# Redesigning a minibinder against a DUF4279 protein

The target is a DUF4279 domain-containing protein from Lacrimispora sphenoides.

Target sequence: MIPKIKVIFYMVGDNVDINAITEELDLQPTKARKKNEWPRASILAGLAQDTWSLQTEKEESKAVSVQMDKLQGVLLPKVDIIKKLSRKYSLETSVTVVIEMETGDGPEMVLSKRNIQFLSSINAEVAFDLYID

Starting binder: DDDRVDLNLPLDLVLDLVDQMRRRDARRGRDDDDRRLRAVIRFAVDGDSLTLVSITVRRYDDDDEH

In silico complex, binder last:
Amino acid sequence: MIPKIKVIFYMVGDNVDINAITEELDLQPTKARKKNEWPRASILAGLAQDTWSLQTEKEESKAVSVQMDKLQGVLLPKVDIIKKLSRKYSLETSVTVVIEMETGDGPEMVLSKRNIQFLSSINAEVAFDLYID
Amino acid sequence: DDDRVDLNLPLDLVLDLVDQMRRRDARRGRDDDDRRLRAVIRFAVDGDSLTLVSITVRRYDDDDEH
């Protein structure tokens, strides 16, 4: 079957003013969560962090670059603001490509150099999170 | 096109690991629930290059959010 793909941008840190991030970016997050709003087990394991995230809709797609291009289109005008916020709040940035697929029916796993340069410009690491049925 | 960065090699490694895990499970008579696997491939980003940092594969259950 055709894979389902979404791409998520995260900014995570400690003692982060989530409302200030939303206002300065002029972007509503898909999910924003203070450390104390995480499940108790996550808090006790030291995994909880203040989190601001924005994601594409999960959709059928044969190529990860389609969803990456959509995220990049939203965030590219905001690169300087993202960098400023990252310094101000000591944020770590990351991008996760979430893929639901069946064995043998994976998407084209290709990114453009422009996608990678965008990720580099916001100092983001990138991960592919595959759910394989 | 020289603008493309192909990540199929790490994906192929993941799929080989998945196939090995499923073949082992089939020899043990496990049901279809054991076929549900989650893999995470992590990269560091530098300029226009990606560097593979880690690959992890584990079983996931129905209550994993994704």
């Amino acid at each position: 079957m055709i894979p389902k793909i979404k791409v998520i941008f995260y900014m995570v840190g400690d003692n982060v003013d989530i409302n200030a991030i939303t206002e300065e970016l002029d972007l509503q997050p898909t999910k924003a969560r203070k450390k104390n709003e995480w499940p108790r087990a996550s808090i006790l394991a030291g995994l909880a962090q203040d989190t601001w995230s924005l994601q594409t809709e999960k959709e059928e797609s044969k190529a990860v670059s389609v969803q990456m291009d959509k995220l990049q289109g939203v965030l590219l005008p905001k690169v300087d603001i993202i960098k400023k916020l990252s310094r101000k709040y000591s944020l770590e940035t990351s991008v996760t490509v979430v893929i639901e697929m069946e064995t043998g029916d994976g998407p084209e796993m290709v990114l453009s150099k422009r996608n990678i340069q965008f990720l580099s410009s916001i100092n983001a690491e990138v991960a592919f999170d595959l759910y394989i049925d | 096109d020289d603008d493309r960065v192909d990540l199929n090699l790490p994906l192929d490694l993941v799929l080989d690991l998945v196939d090995q895990m499923r073949r082992r499970d089939a020899r043990r008579g496990r049901d279809d629930d054991d076929r549900r696997l989650r893999a995470v491939i992590r990269f560091a980003v530098d300029g226009d290059s990606l560097t593979l940092v880690s690959i992890t594969v584990r079983r996931y259950d129905d209550d994993d959010e994704h």

All structures and binding outcomes described here are computed predictions, not measurements.

## 1. R42Y and D48N

Swapping R42Y and D48N into the binder leaves its ranking about the same. Y42 gains a hydrogen bond to target E125, while neutral N48 gives up the salt bridge to target K113. These effects may cancel. The parent sequence, the best design so far, changes only when a mutant ranks better.

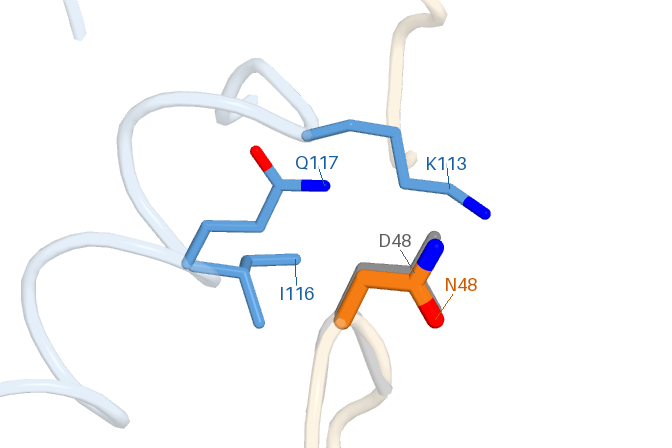
D48N beside target K113, I116 and Q117, with the old side chain gray, the new one orange and target residues blue. Each close-up shows one of several predicted models, with close polar atoms joined by dashes; the text counts only contacts that most of the models share.

## 2. D6M, R35W and D48E

The D6M, R35W, D48E mutant ranks worse. M6 rests on target V110 just as aspartate does, and W35 finds no lasting partner. E48 retains its charge but trades the salt bridge to target K113 for a hydrogen bond to target Q117.

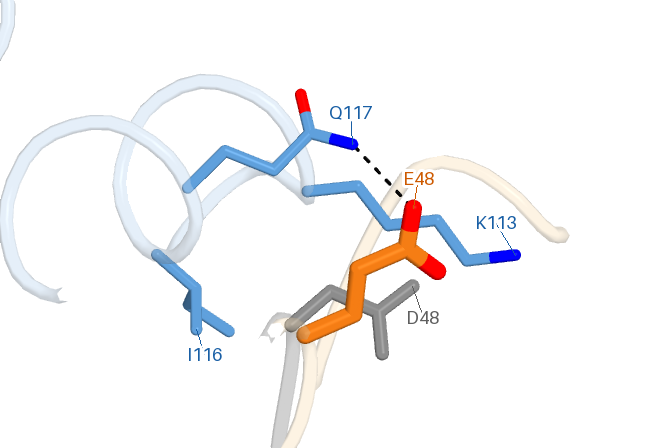
D48E near target K113, I116 and Q117.

## 3. D3E, L7R and L11Y

Together, D3E, L7R and L11Y are predicted to be harmful. Binder loop residue L7 bonds to the backbone of target M109 and nestles against target M109, L111 and F128. Arginine loses all of this, probably because its charge suits the hydrophobic patch poorly. E3 shifts a salt bridge from target R114 to K113, while Y11 still meets target M109.

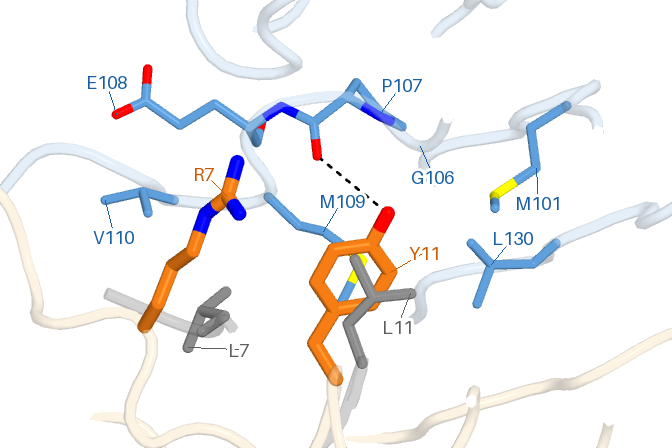
L11Y and L7R around target M109, V110 and L130.

## 4. L11M, V14I and D48N

Combining L11M, V14I and D48N gives a predicted loss. In the binder's helix, M11 reaches target L130 and I14 stays peripheral, while binder A39 loses its packing against that leucine. N48 again lacks the salt bridge, but mutant 1 tolerates this, so the cause is unclear.

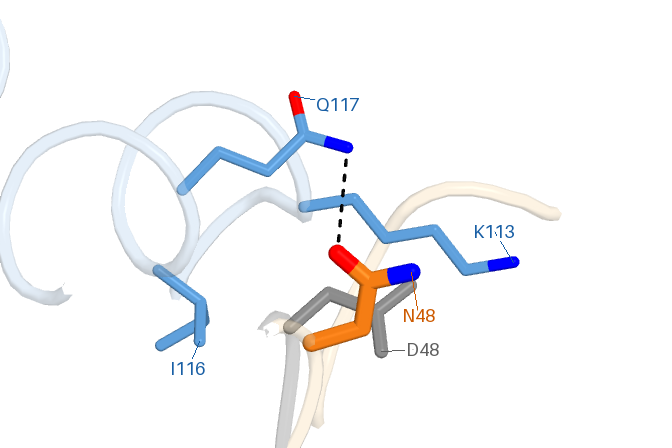
D48N with target K113, I116 and Q117.

## 5. L15R and R42K

L15R with R42K is predicted to be harmless. Both positions, in the binder's helix and second strand respectively, only graze the target before and after, so there seems little to gain or lose.

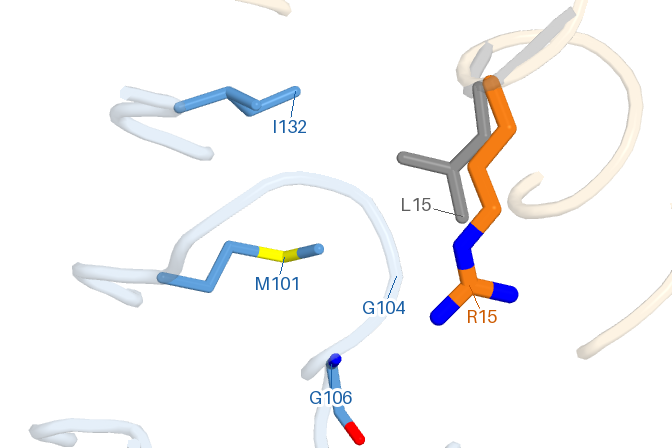
L15R near target M101, G104, G106 and I132.

## 6. D34E and V40T

The D34E, V40T mutant ranks level with the parent sequence. Binder loop position 34 has no stable target contact either way. On the second strand, the T40 hydroxyl adds a hydrogen bond to target D129, while the backbone of binder E65 loses its bond to target Y131.

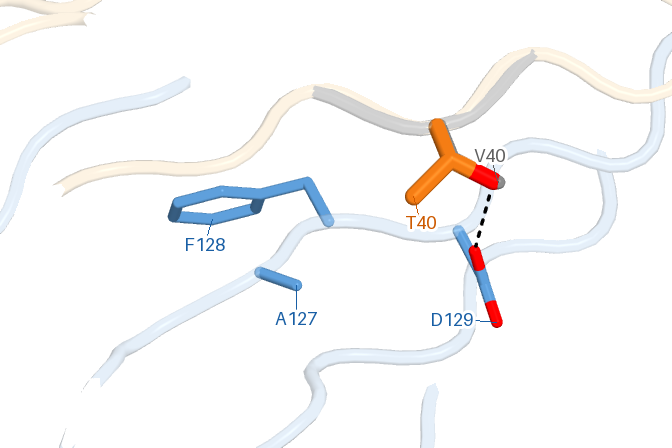
V40T beside target A127, F128 and D129.

## 7. L7I, L11M and F43Q

L7I, L11M and F43Q are predicted to be tolerated. Hydrophobic I7 keeps the backbone bond and packing with target M109 and F128, though not L111. Q43 preserves strand pairing with target V126 but loses the ring's packing. M11 may compensate by reaching target M101 and L130.

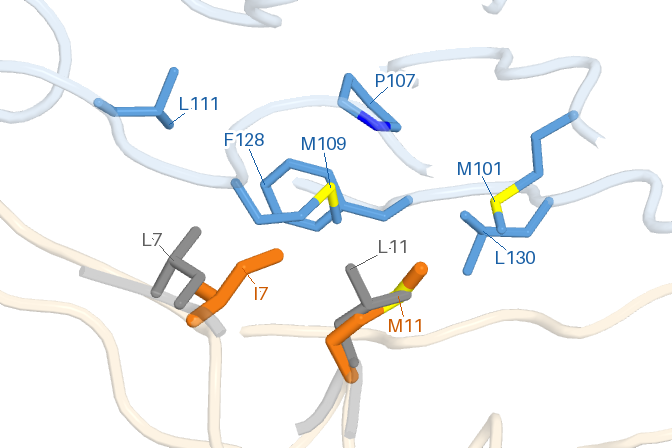
L7I and L11M among target M101, M109, F128 and L130.

## 8. V18I, R38M and Y60F

With V18I, R38M and Y60F, the binder is predicted to bind more weakly. On its second strand, M38 cannot reproduce arginine's salt bridge to target D129 or hydrogen bond to target Y131. F60 lacks the hydroxyl that bonds to target D133. New packing between I18 and target I132 apparently cannot repay these polar losses.

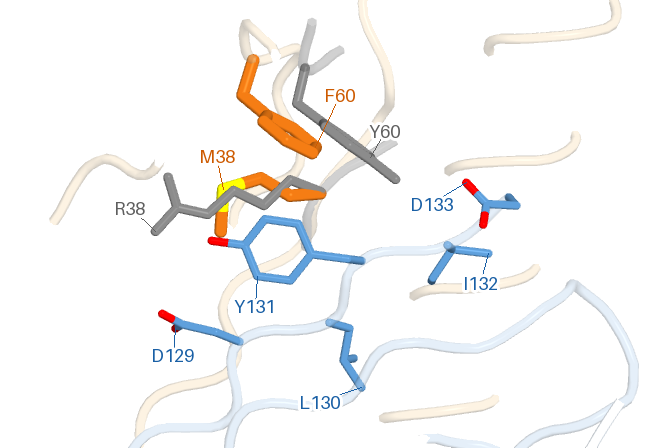
R38M and Y60F near target D129, Y131 and D133.

## 9. D6N, L11Y and R22Q

The ranking holds steady with D6N, L11Y and R22Q. N6 loosens contact with target V110, and Q22 keeps the hydrogen bond to target T103 but not I132. Y11 adds packing against target L130, suggesting that this helix position has room for a ring.

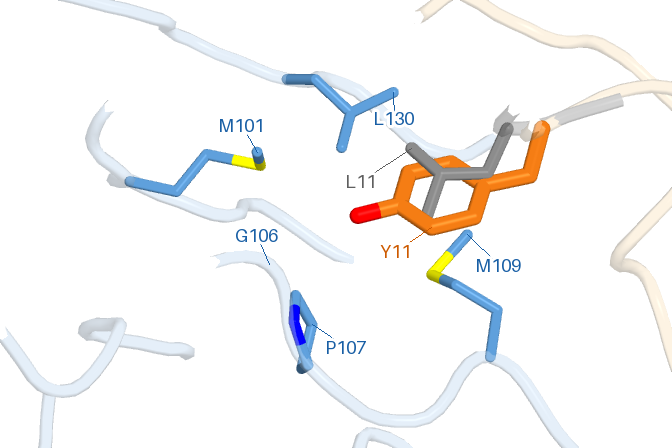
L11Y among target M101, M109 and L130.

## 10. D2P and L37V

D2P and L37V bring a predicted gain, and both enter the parent sequence. The contacts do not explain it: P2 still only brushes target K113, and V37 keeps the backbone bond to target I132. Proline may restrain the binder's N-terminus, and β-branched valine may favor its strand.

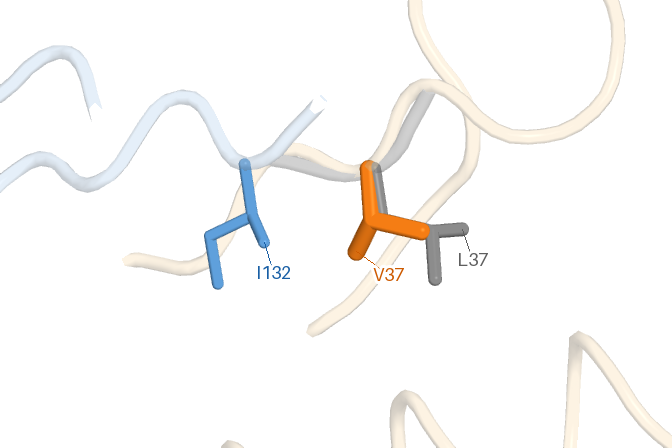
L37V opposite target I132.

## 11. R38Y and F43L

Against this new parent sequence, R38Y with F43L ranks worse. L43 retains the contacts with target V126 and F128. Y38 hydrogen-bonds to target D129 but cannot form a salt bridge, and binder Y60 loses its bond to target D133, making position 38 the likelier cause.

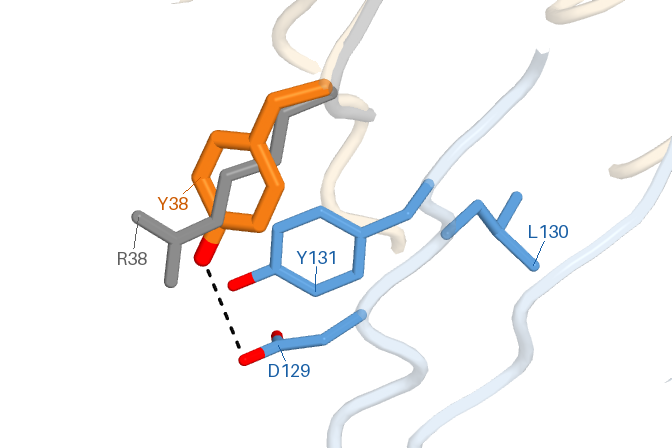
R38Y beside target D129, L130 and Y131.

## 12. P2R and A39K

P2R and A39K produce a large predicted loss. The small methyl group of binder A39 fits against target L130. Lysine keeps the strand pairing but loses this fit, plausibly being too long and charged for the site. R2 has no stable partner, and removing proline may also contribute.

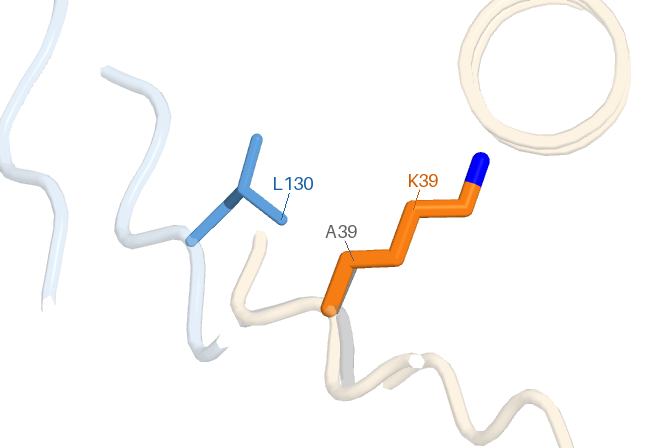
A39K opposite target L130.

## 13. A39S, I41D and V45L

The second-strand swaps A39S, I41D and V45L are predicted to be damaging. S39 preserves alanine's contacts, but D41 loses packing with target L130 and puts a charge beside a hydrophobic surface, which is probably costly. L45 holds on to target L119 and S120 while leaving target E125 and V126.

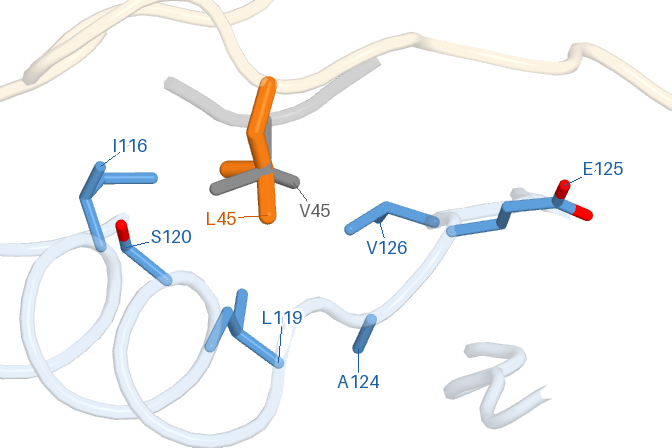
V45L near target L119, S120, E125 and V126.

## 14. L11M, R42K and E65R

L11M, R42K and E65R leave the ranking essentially unchanged. M11 again reaches target L130, K42 remains peripheral, and R65 in the binder's tail forms a salt bridge with target E100. Losses elsewhere, including binder V5 against target I116, may offset these additions.

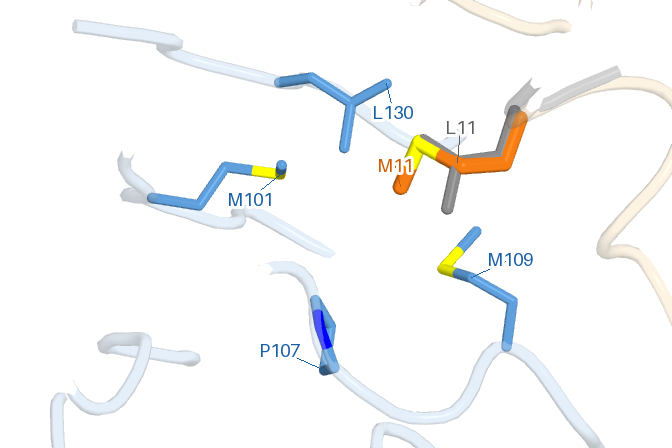
L11M among target M101, P107, M109 and L130.

## 15. L11Q, R36K and E65H

The L11Q, R36K, E65H mutant is predicted to bind more weakly. K36 makes little contact, and H65 leans on target Y131. Q11 bonds to the backbone of target P107, yet its amide may suit the nonpolar surroundings poorly. Binder A39 also loses packing with target L130.

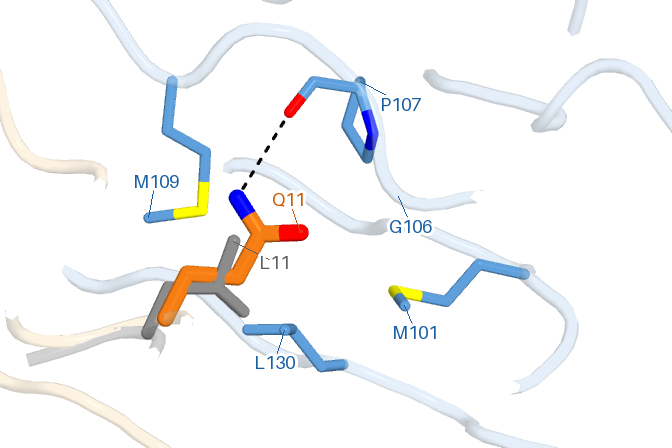
L11Q near target P107, M109 and L130.

## 16. L7M, V40A and D48E

A predicted loss follows from L7M, V40A and D48E. M7 keeps leucine's contacts and adds target V110, A40 remains marginal, and E48 here retains the salt bridge to target K113. These contacts offer no clear explanation, although binder R22 loses its bond to target T103.

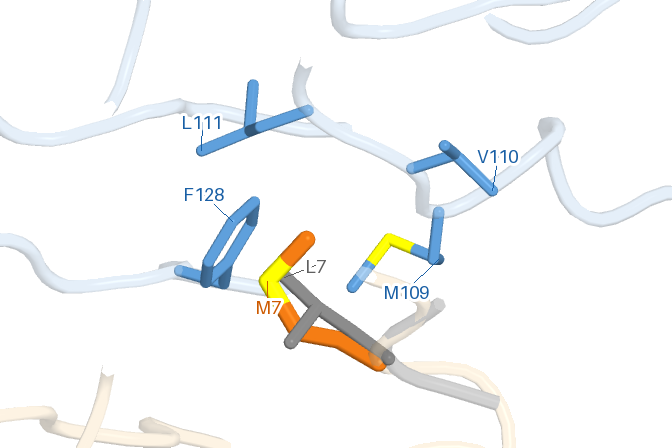
L7M against target M109, V110, L111 and F128.

## 17. N8R, L11F and I41M

With N8R, L11F and I41M, the mutant is predicted to bind more tightly and becomes the parent sequence. Where leucine meets only target M109, the F11 ring spans target M101, M109 and L130. M41 shifts its packing from target L130 to F128, while R8 stays peripheral. Fuller coverage of the hydrophobic patch is a plausible reason, but no swap is tested alone.

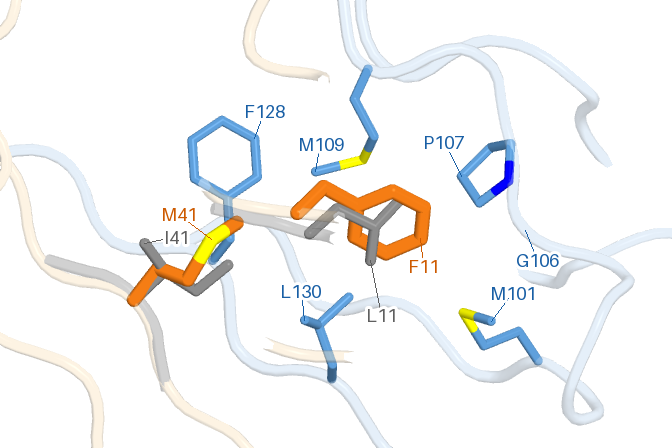
L11F and I41M among target M101, M109, F128 and L130.

## 18. R4Y and H66T

R4Y and H66T are predicted to be harmful. On the binder's first strand, Y4 touches target V110 and S112 but forfeits the salt bridge to target E108. At the C-terminus, T66 loses the hydrogen bonds to target K58 and E100 and scarcely reaches target Y131. Either end could be responsible.

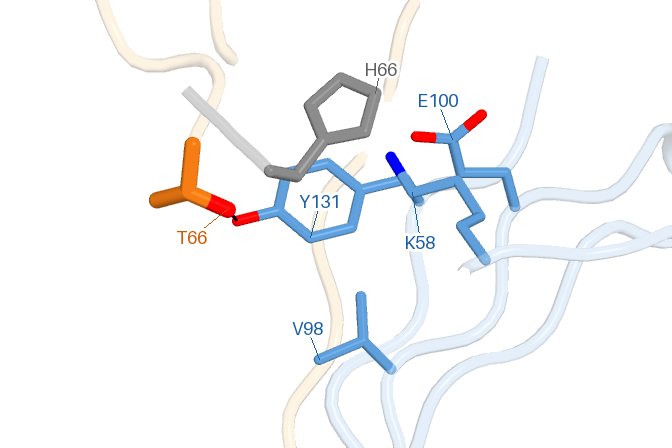
H66T near target K58, V98, E100 and Y131.

## 19. V37A, R38I and L50A

The V37A, R38I, L50A mutant ranks worse. A37 keeps its backbone bond, but I38 loses the polar links to target D129 and Y131. On the third strand, A50 appears too short to replace leucine against target I116 and V126.

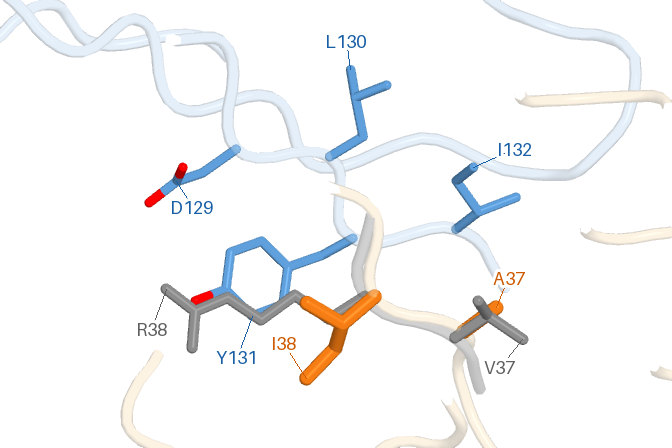
R38I and V37A beside target D129, Y131 and I132.

## The final design and what the target favors

The best design is mutant 17, which ranks better than the start and has a confidently predicted interface. It carries D2P, N8R, L11F, L37V and I41M.

Final binder: DPDRVDLRLPFDLVLDLVDQMRRRDARRGRDDDDRRVRAVMRFAVDGDSLTLVSITVRRYDDDDEH

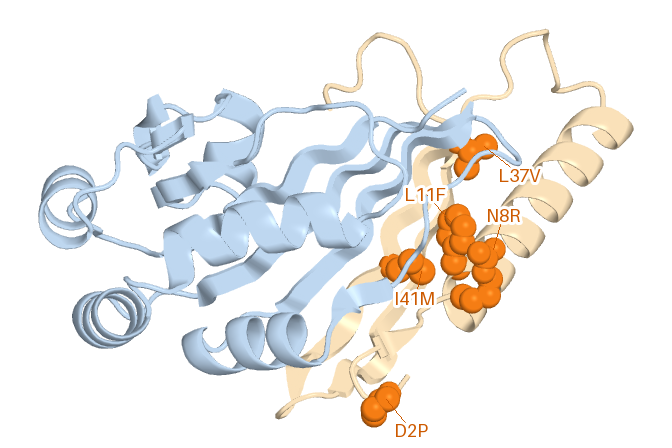
The final complex, with the target pale blue, the binder pale orange and side chains that differ from the start as orange spheres.

The predictions favor a binder that pairs backbone to backbone with the target: binder positions 37, 39, 41 and 43 with target I132, L130, F128 and V126, and binder positions 3, 5 and 7 with target K113, L111 and M109. Nonpolar side chains complete the fit. Binder L7, F11, M41 and a small A39 cover the patch around target M109, F128 and L130, while binder V5, V45 and L50 cover the region of target I116 and V126.

Around this core, the predictions favor binder arginines at 4 and 38, facing target E108 and D129, and hydrogen bonds from binder Y60 and H66. Every mutant replacing R38 ranks worse, though each also loses the Y60 bond to target D133.

Because swaps always come in groups, these preferences are inferences. They argue against charges at binder positions 7, 39 and 41, an amide at 11, and a shortened side chain at 50, and they show that an added polar contact need not improve predicted binding.